# Mutating a nanobody against a DUF7684 family protein

The target is a DUF7684 family protein from *Parvularcula marina*.

Target sequence: MDQLEYFHLPPGGTPPELSCQQPFAAVVVIKADISAEWRRSVSRWLVQSGCLYMMAWGTESSAWDDSVDHANLEAFDYDEIPDEHLVMTTWHDNEPLEDVLWFATNSLEHPVRKIARLILIDISTQERRIEIMNSIARSAD

Starting nanobody, numbered sequentially along the chain: EVQLVESGGGLVQAGGSLRLSCVASGIILSKYPLAWYRQPPGNERDWVATIFGRGTAYADSVKGRFTVSRDNAKNTLYLQMNSLEPEDTATYYCWDEYHRIWGQGTLVTVSS

Computed backbone of the complex, before any changes:
């Protein structure tokens, strides 16, 4: 992973447009109360946009893991998902964000695809770029 | 402290089957991608299979013969190995990619 791209996504907001269809990994940071319906829509967006690895950190992170897994199945009509389209997921509720970021930037590996693009989606009512960039700096230490 | 302990290895004749287990402590296995690797005598460790979310992936050399699965209630990762060949002889390790922790390994010997 050469670069991390940061996006702020307020609850209920429209996910960003990504410039290409390259596979990517996503760290989804959740610091707000989220409706299940909107979580499902963002999960579909991740899968449809080419996400192959999603790491959920924060509020109801296990529900985000489940939601992305469901969106992956839904994209293939609940049939067998081809290996190159399998979305790996993790969830984290009691671990420092810097540990997740370190894993995402240094050790992340999809078993059948190379992932060169890493994005961070900050789901919060107020943009937390400075706080999150500090966590990224701590993860590099 | 996170520990992974493999078991189920042994001597088996070609064409036979074995099921390997990897019991985890100190982590919830369903949170993380988990893998089996194997190290043939005198060689490097080779990837065998990974389980992640609801998906699985396999090395070409084992597709159709090996199945990875997970029992979340027992916090245990399994590798079902069928139609074993002498080339499958190796020490088998489970691997927690996120924590970067290996188990101690379990030896599988496939005789002709």
């Amino acid at each position: 992973m050469d670069q991390l791209e940061y996006f702020h996504l307020p609850p209920g907001g429209t996910p960003p447009e990504l410039s290409c269809q390259q596979p990517f990994a996503a760290v989804v940071v959740i610091k707000a109360d989220i409706s299940a319906e909107w979580r499902r829509s963002v999960s579909r967006w991740l899968v449809q946009s080419g996400c192959l690895y999603m790491m959920a950190w924060g509020t109801e992170s296990s529900a985000w893991d489940d939601s992305v897994d469901h969106a992956n199945l839904e994209a293939f009509d609940y049939d067998e998902i081809p290996d190159e389209h399998l979305v790996m997921t993790t969830w984290h509720d009691n671990e420092p964000l810097e540990d997740v970021l370190w894993f995402a930037t240094n050790s992340l590996e999809h078993p059948v695809r190379k992932i060169a693009r890493l994005i961070l989606i900050d789901i919060s009512t107020q943009e937390r770029r400075i706080e999150i960039m500090n966590s990224i700096a701590r993860s590099a230490d | 402290e996170v520990q992974l302990v493999e078991s189920g290895g042994g001597l088996v004749q070609a064409g036979g089957s074995l099921r390997l287990s990897c019991v985890a402590s100190g982590i919830i296995l369903s949170k993380y991608p988990l893998a089996w690797y194997r190290q043939p005598p005198g060689n490097e460790r080779d990837w065998v299979a990974t389980i992640f979310g609801r998906g699985t992936a396999y090395a070409d050399s084992v597709k159709g013969r090996f199945t990875v699965s997970r029992d979340n209630a027992k916090n245990t990762l399994y590798l079902q190995m069928n139609s074993l060949e002498p080339e499958d002889t190796a020490t088998y390790y489970c691997w927690d990619e996120y924590h970067r922790i290996w188990g101690q390994g379990t030896l599988v010997t496939v005789s002709s």

Every structure and every change in binding here comes from computation, not measurement.

## P33F

The binder's P33, in CDR1, rests against M88 and T90 on a strand of the target. The predicted verdict on P33F is an impaired binder. The variant has no reliable pose, so its contacts are unknown, but a phenyl ring may be too bulky for the spot.

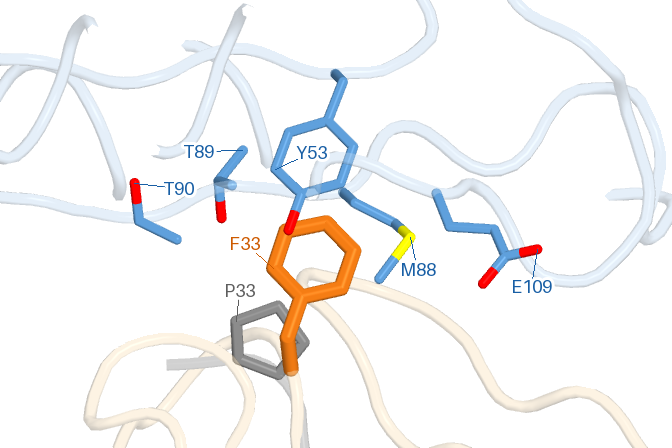
P33F laid onto the earlier design's pose near the target's M88 and T90, with the old side chain gray, the new one orange and target residues blue. Only one of the repeated predictions is pictured each time, with dashes for its possible hydrogen bonds; some don't hold up in repeat predictions, and the text doesn't count them.

## P33K

Lysine now replaces the same proline beside the target's M88 and T90. There is reason to expect that P33K weakens binding. Again no dependable complex emerges. A long, charged side chain is probably a poor substitute for a compact nonpolar ring.

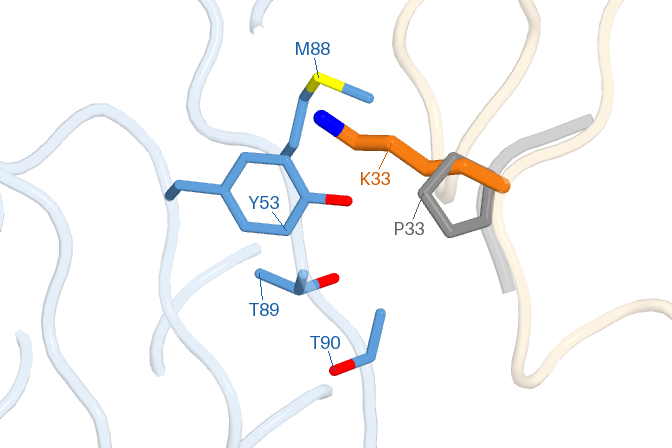
P33K superimposed on the earlier design's pose, with the target's Y53, M88, T89 and T90.

## P33Q

P33Q puts a neutral, polar side chain at that contact with M88 and T90. Against the target, it is predicted to perform worse than the running best, still the starting design. Its placement is uncertain too. All three substitutions give up proline's backbone rigidity, which may matter as much as its size.

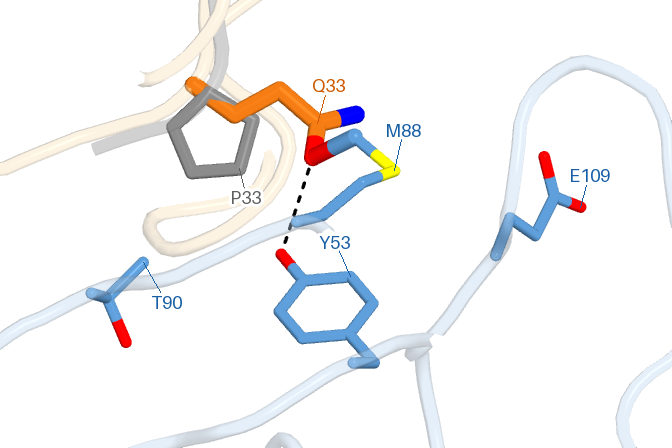
P33Q beside the target's Y53, M88, T90 and E109.

## A57M

The binder's A57, in CDR2, touches P111 in a target loop. With A57M, the binder appears to hold the target more tightly in the model. Methionine keeps the P111 contact and also reaches the target's L86, M88 and H110, plausibly covering a largely nonpolar patch that alanine is too short to fill. This design becomes the running best.

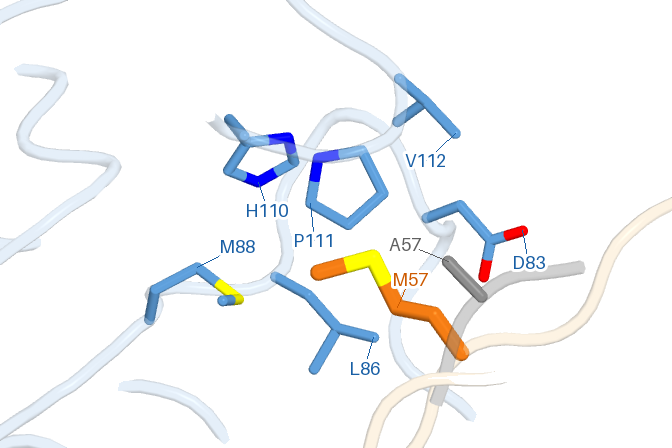
A57M among the target's L86, M88, H110 and P111.

## S30A, Y32L and F52L

In CDR1, S30 grazes the target's W91, while Y32 lies against H92 and hydrogen bonds to E95. In CDR2, F52 covers the target's L86, V87 and M88. With S30A, Y32L and F52L together, predicted binding comes out far weaker than for the running best. The pose is unresolved, and the loss cannot be assigned to any one mutation.

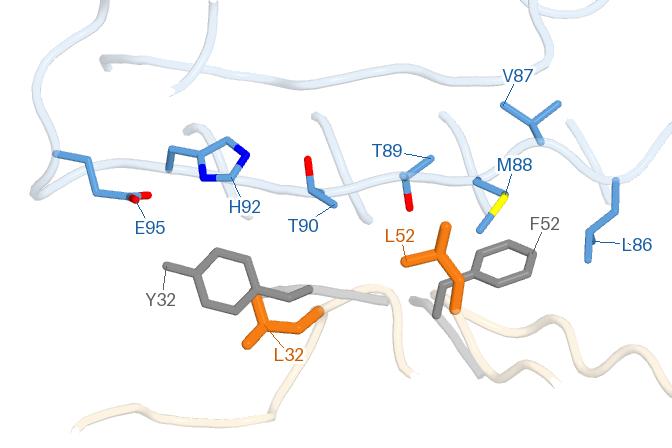
F52L and Y32L, with the target's L86, V87, M88, H92 and E95.

## M57L

The binder's M57 spans the target's L86, M88, H110 and P111. For M57L, the computed verdict is an equivalent binder. Leucine keeps L86 and P111 and picks up D83 but loses M88 and H110, and the binder's E97 no longer presses against the target's E109. A sizeable hydrophobic side chain touching L86 and P111 seems to be enough. The running best keeps methionine.

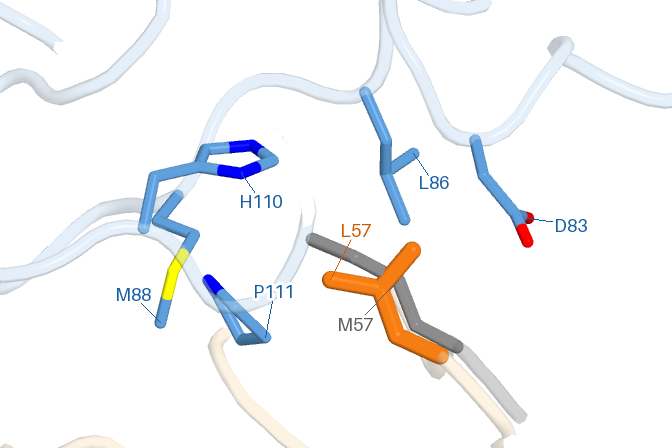
M57L with the target's D83, L86, M88, H110 and P111.

## P33D

P33D brings a short, acidic side chain to the proline's place against the target's M88 and T90. We can expect from the prediction that it makes binding much weaker. No trustworthy pose results. Aspartate is small, so bulk alone is unlikely to explain this position; burying a charge and losing the ring could both be costly.

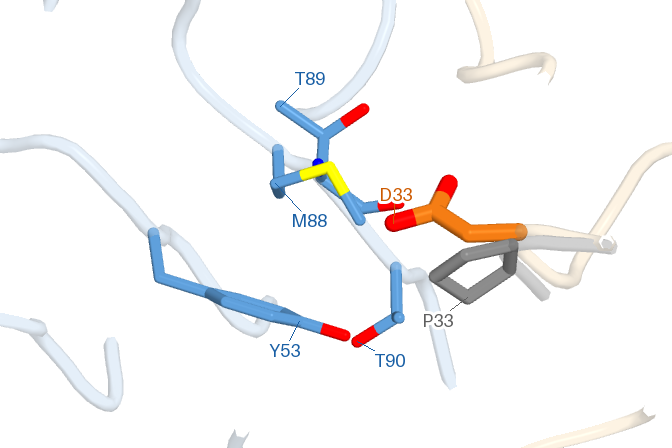
P33D placed on the earlier design's pose, near the target's M88, T89 and T90.

## F52T

The binder's F52 lies across the target's L86, V87 and M88. The F52T variant performs far better than the running best in the prediction. Threonine gives up V87, keeps L86 and M88, and adds a hydrogen bond to the backbone of the target's T89. The binder's T50 also gains a contact with P111.

A small side chain with a hydroxyl can satisfy a backbone group on the target's strand, which phenylalanine's ring cannot do, and it may let the surfaces settle closer. F52T joins A57M in the running best.

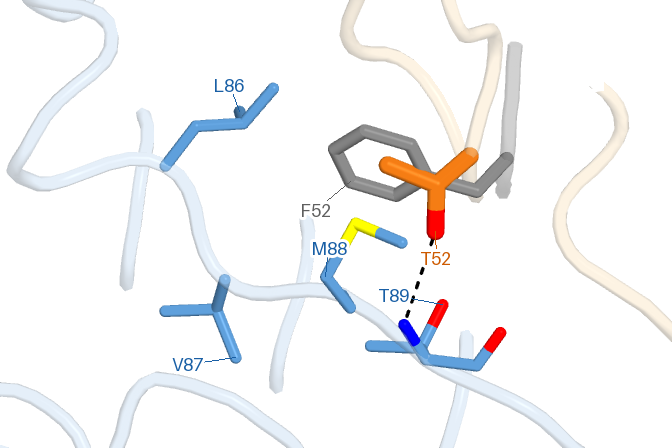
F52T next to the target's L86, V87, M88 and T89.

## Y32P, P33D and E97N

The binder's Y32 contacts the target's H92 and E95, and P33 meets M88 and T90. E97, in CDR3, touches the target's F103 and hydrogen bonds to Y53 and the backbone of E109, whose like charge is close by. With Y32P, P33D and E97N, the modelled binder appears to bind much less tightly, and its position is unclear. P33D was already damaging alone, so this says little about the other two mutations.

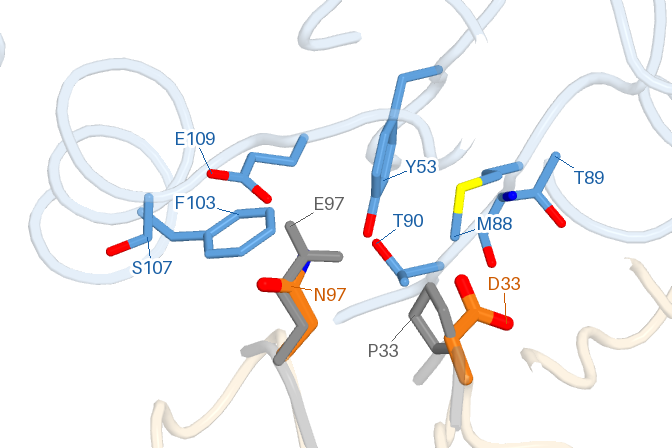
E97N and P33D, with the target's Y53, M88, T90, F103 and E109.

## Y32K

The binder's Y32 leans on the target's H92 and hydrogen bonds to E95. With Y32K, computed binding comes out far weaker than for the running best. Lysine only brushes T90, W91 and H92, and forms no salt bridge with E95. The binder's Y98 gains contact with E95, but K31 loses its backbone hydrogen bond to the target's W91, and T52 loses L86. The likely problem is a poorly accommodated charge that unsettles its neighbors.

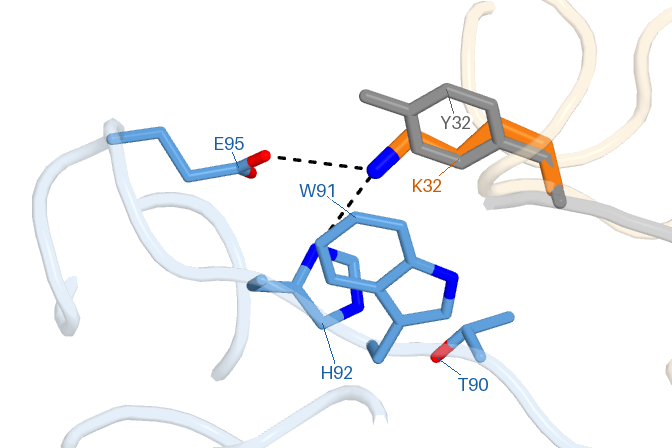
Y32K near the target's T90, W91, H92 and E95.

## Y98S

Y98, in the binder's CDR3, nestles against the target's H92 and the helix residues V100 and F103, and hydrogen bonds to E95. The predicted verdict for Y98S is a severely impaired binder, which cannot be placed reliably on the target. Serine keeps a hydroxyl but has neither the reach nor the ring, so it probably leaves this largely hydrophobic pocket empty.

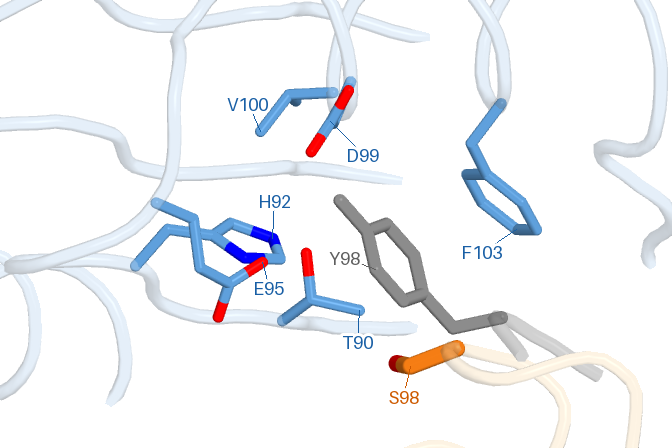
Y98S overlaid on the earlier design's pose, with the target's H92, E95, V100 and F103.

## G55D

The binder's G55, in CDR2, makes only glancing contact with the target's L86. The prediction gives reason to expect much weaker binding from G55D. Aspartate does rest on L86, but it puts a negative charge near the target's D69, and the binder's R54 stops lying against D69. Repulsion is the likely cause, though losing glycine's flexibility could contribute.

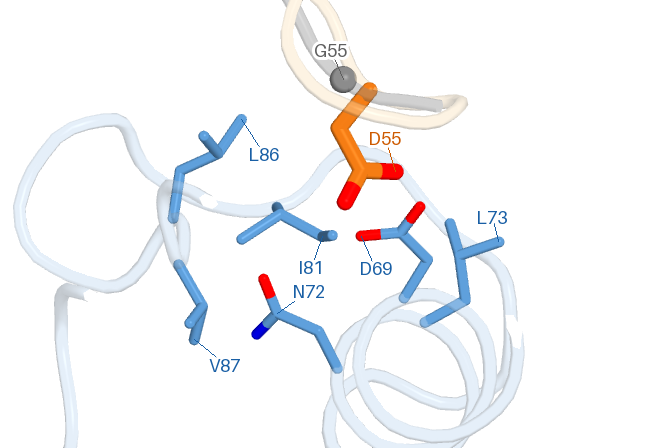
G55D with the target's D69, L73 and L86.

## K31Y

The binder's K31 lies along the target's W91, shares a backbone-to-backbone hydrogen bond with it, and forms a salt bridge with D93. Against the target, K31Y is predicted to fare far worse than the running best. Tyrosine preserves both interactions with W91, and the binder's Y98 gains contact with E95, but the salt bridge is gone. That points to the positive charge as the valuable feature.

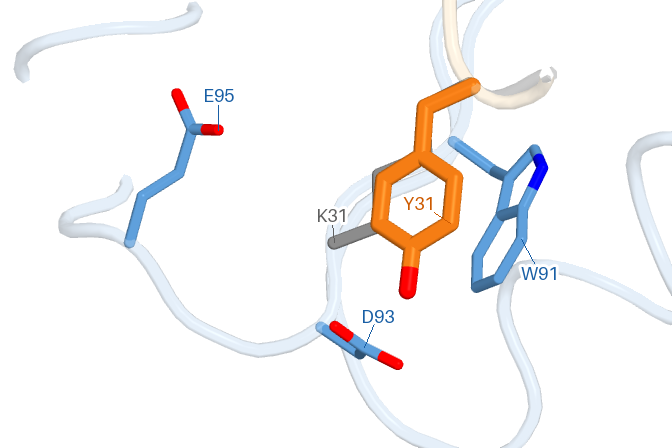
K31Y beside the target's W91, D93 and E95.

## S30L, T52E and G53Y

The binder's S30 skims the target's W91, and G53 just reaches D65, D69 and T89. T52 contacts the target's L86 and M88 and bonds to the T89 backbone. With S30L, T52E and G53Y, the binder appears in the model to bind far less tightly, and no convincing pose is found. Crowding and an added negative charge near target aspartates are both plausible causes, but this design cannot separate them.

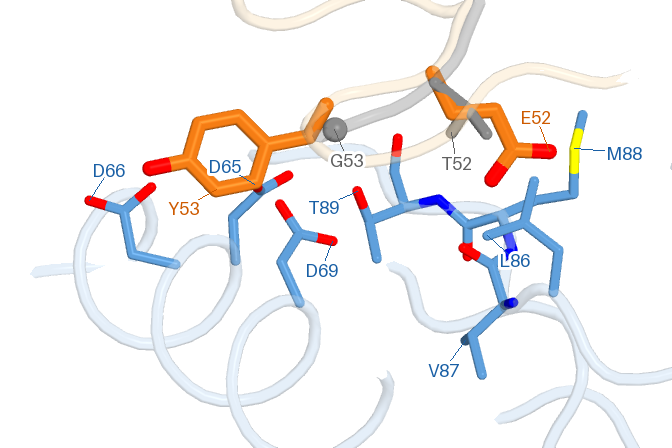
G53Y and T52E laid onto the earlier design's pose, near the target's D65, D69, L86, M88 and T89.

## Y32L

This time Y32L alone replaces the tyrosine that touches the target's H92 and bonds to E95. Predicted binding comes out about equal to the running best. Leucine contacts the target's T90 instead, and the binder's Y98 gains contact with E95. The tyrosine's hydrogen bond thus looks dispensable, suggesting that Y32K suffered from what lysine brought. The running best keeps Y32.

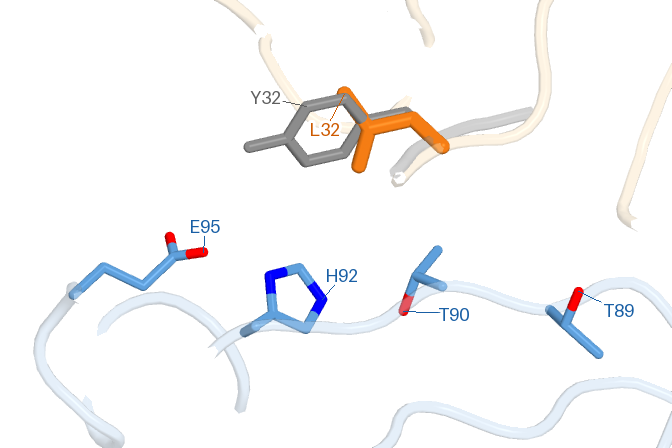
Y32L with the target's T89, T90, H92 and E95.

## R54F, T56A and E97D

The binder's R54 touches D69 on a target helix and hydrogen bonds to it through its own backbone, while T56 lightly brushes D83 and L86. The binder's E97 contacts the target's Y53, F103 and E109. For R54F, T56A and E97D together, the computed verdict is an improved binder.

F54 loses the hydrogen bond but spreads over the target's D69, H70 and L73, and A56 stays as peripheral as threonine was. D97 keeps only the hydrogen bond to Y53, leaving F103 and the like-charged E109. Elsewhere, the binder's Y58 backbone bonds to D83, Y98 gains contact with E95 and R100 meets S107, while Y32 loses its bond to E95.

Broader helix coverage and reduced repulsion could both help, but no variant isolates either. All three mutations enter the running best.

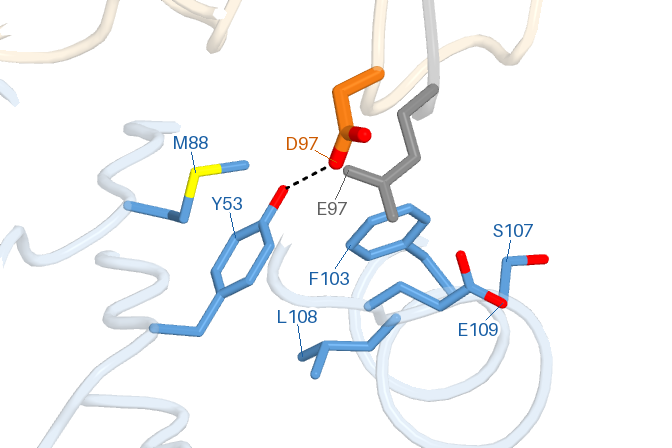
E97D with the target's Y53, F103, S107 and E109.

## Y98F

The binder's Y98 now touches the target's H92, E95, V100 and F103, and hydrogen bonds to E95. There is reason to expect that Y98F makes binding neither stronger nor weaker. Phenylalanine loses E95 but keeps the other contacts. Taken with Y98S, this suggests that the ring matters much more than the hydroxyl. The running best keeps tyrosine.

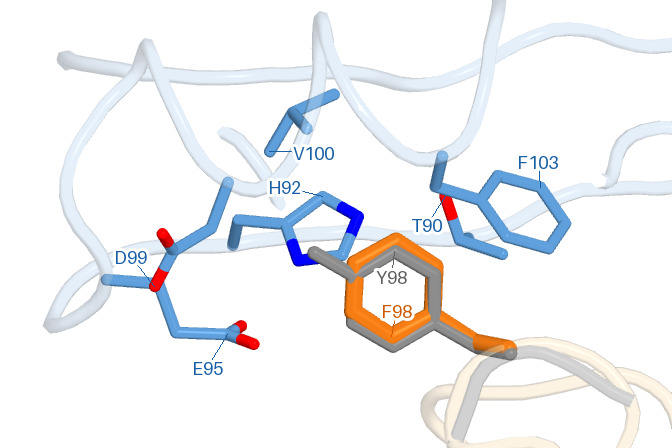
Y98F among the target's H92, E95, V100 and F103.

## What this target wants from a binder

The best design overall carries F52T, R54F, T56A, A57M and E97D. Its modelled interface is confident, and it is predicted to bind far better than the starting nanobody.

Final sequence: EVQLVESGGGLVQAGGSLRLSCVASGIILSKYPLAWYRQPPGNERDWVATITGFGAMYADSVKGRFTVSRDNAKNTLYLQMNSLEPEDTATYYCWDDYHRIWGQGTLVTVSS

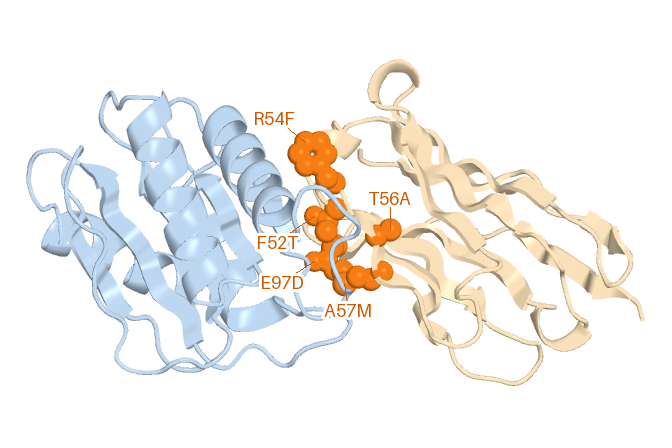
The final complex, with the target pale blue, the binder pale orange and the side chains that differ from the start as orange spheres.

Along the target's strand from M88 to H92, the predictions favor a close fit: proline at binder position 33, threonine at 52 to bond with the T89 backbone, and lysine at 31 to pair with D93. Position 32 accepts tyrosine or leucine.

On either side, they favor hydrophobic coverage. That means methionine or leucine at binder position 57 against the target's L86 and P111, and an aromatic ring at 98 against H92, V100 and F103. F54, A56 and D97 are supported only as a set. The binder's W47 and T50 on P111, and its K63 salt bridge to D83, also belong to the modelled interface but were never varied.

The predictions argue against replacing the binder's P33, trading away the charge at 31, putting lysine at 32, shrinking 98 to serine, or adding an acid at 55 beside the target's D69.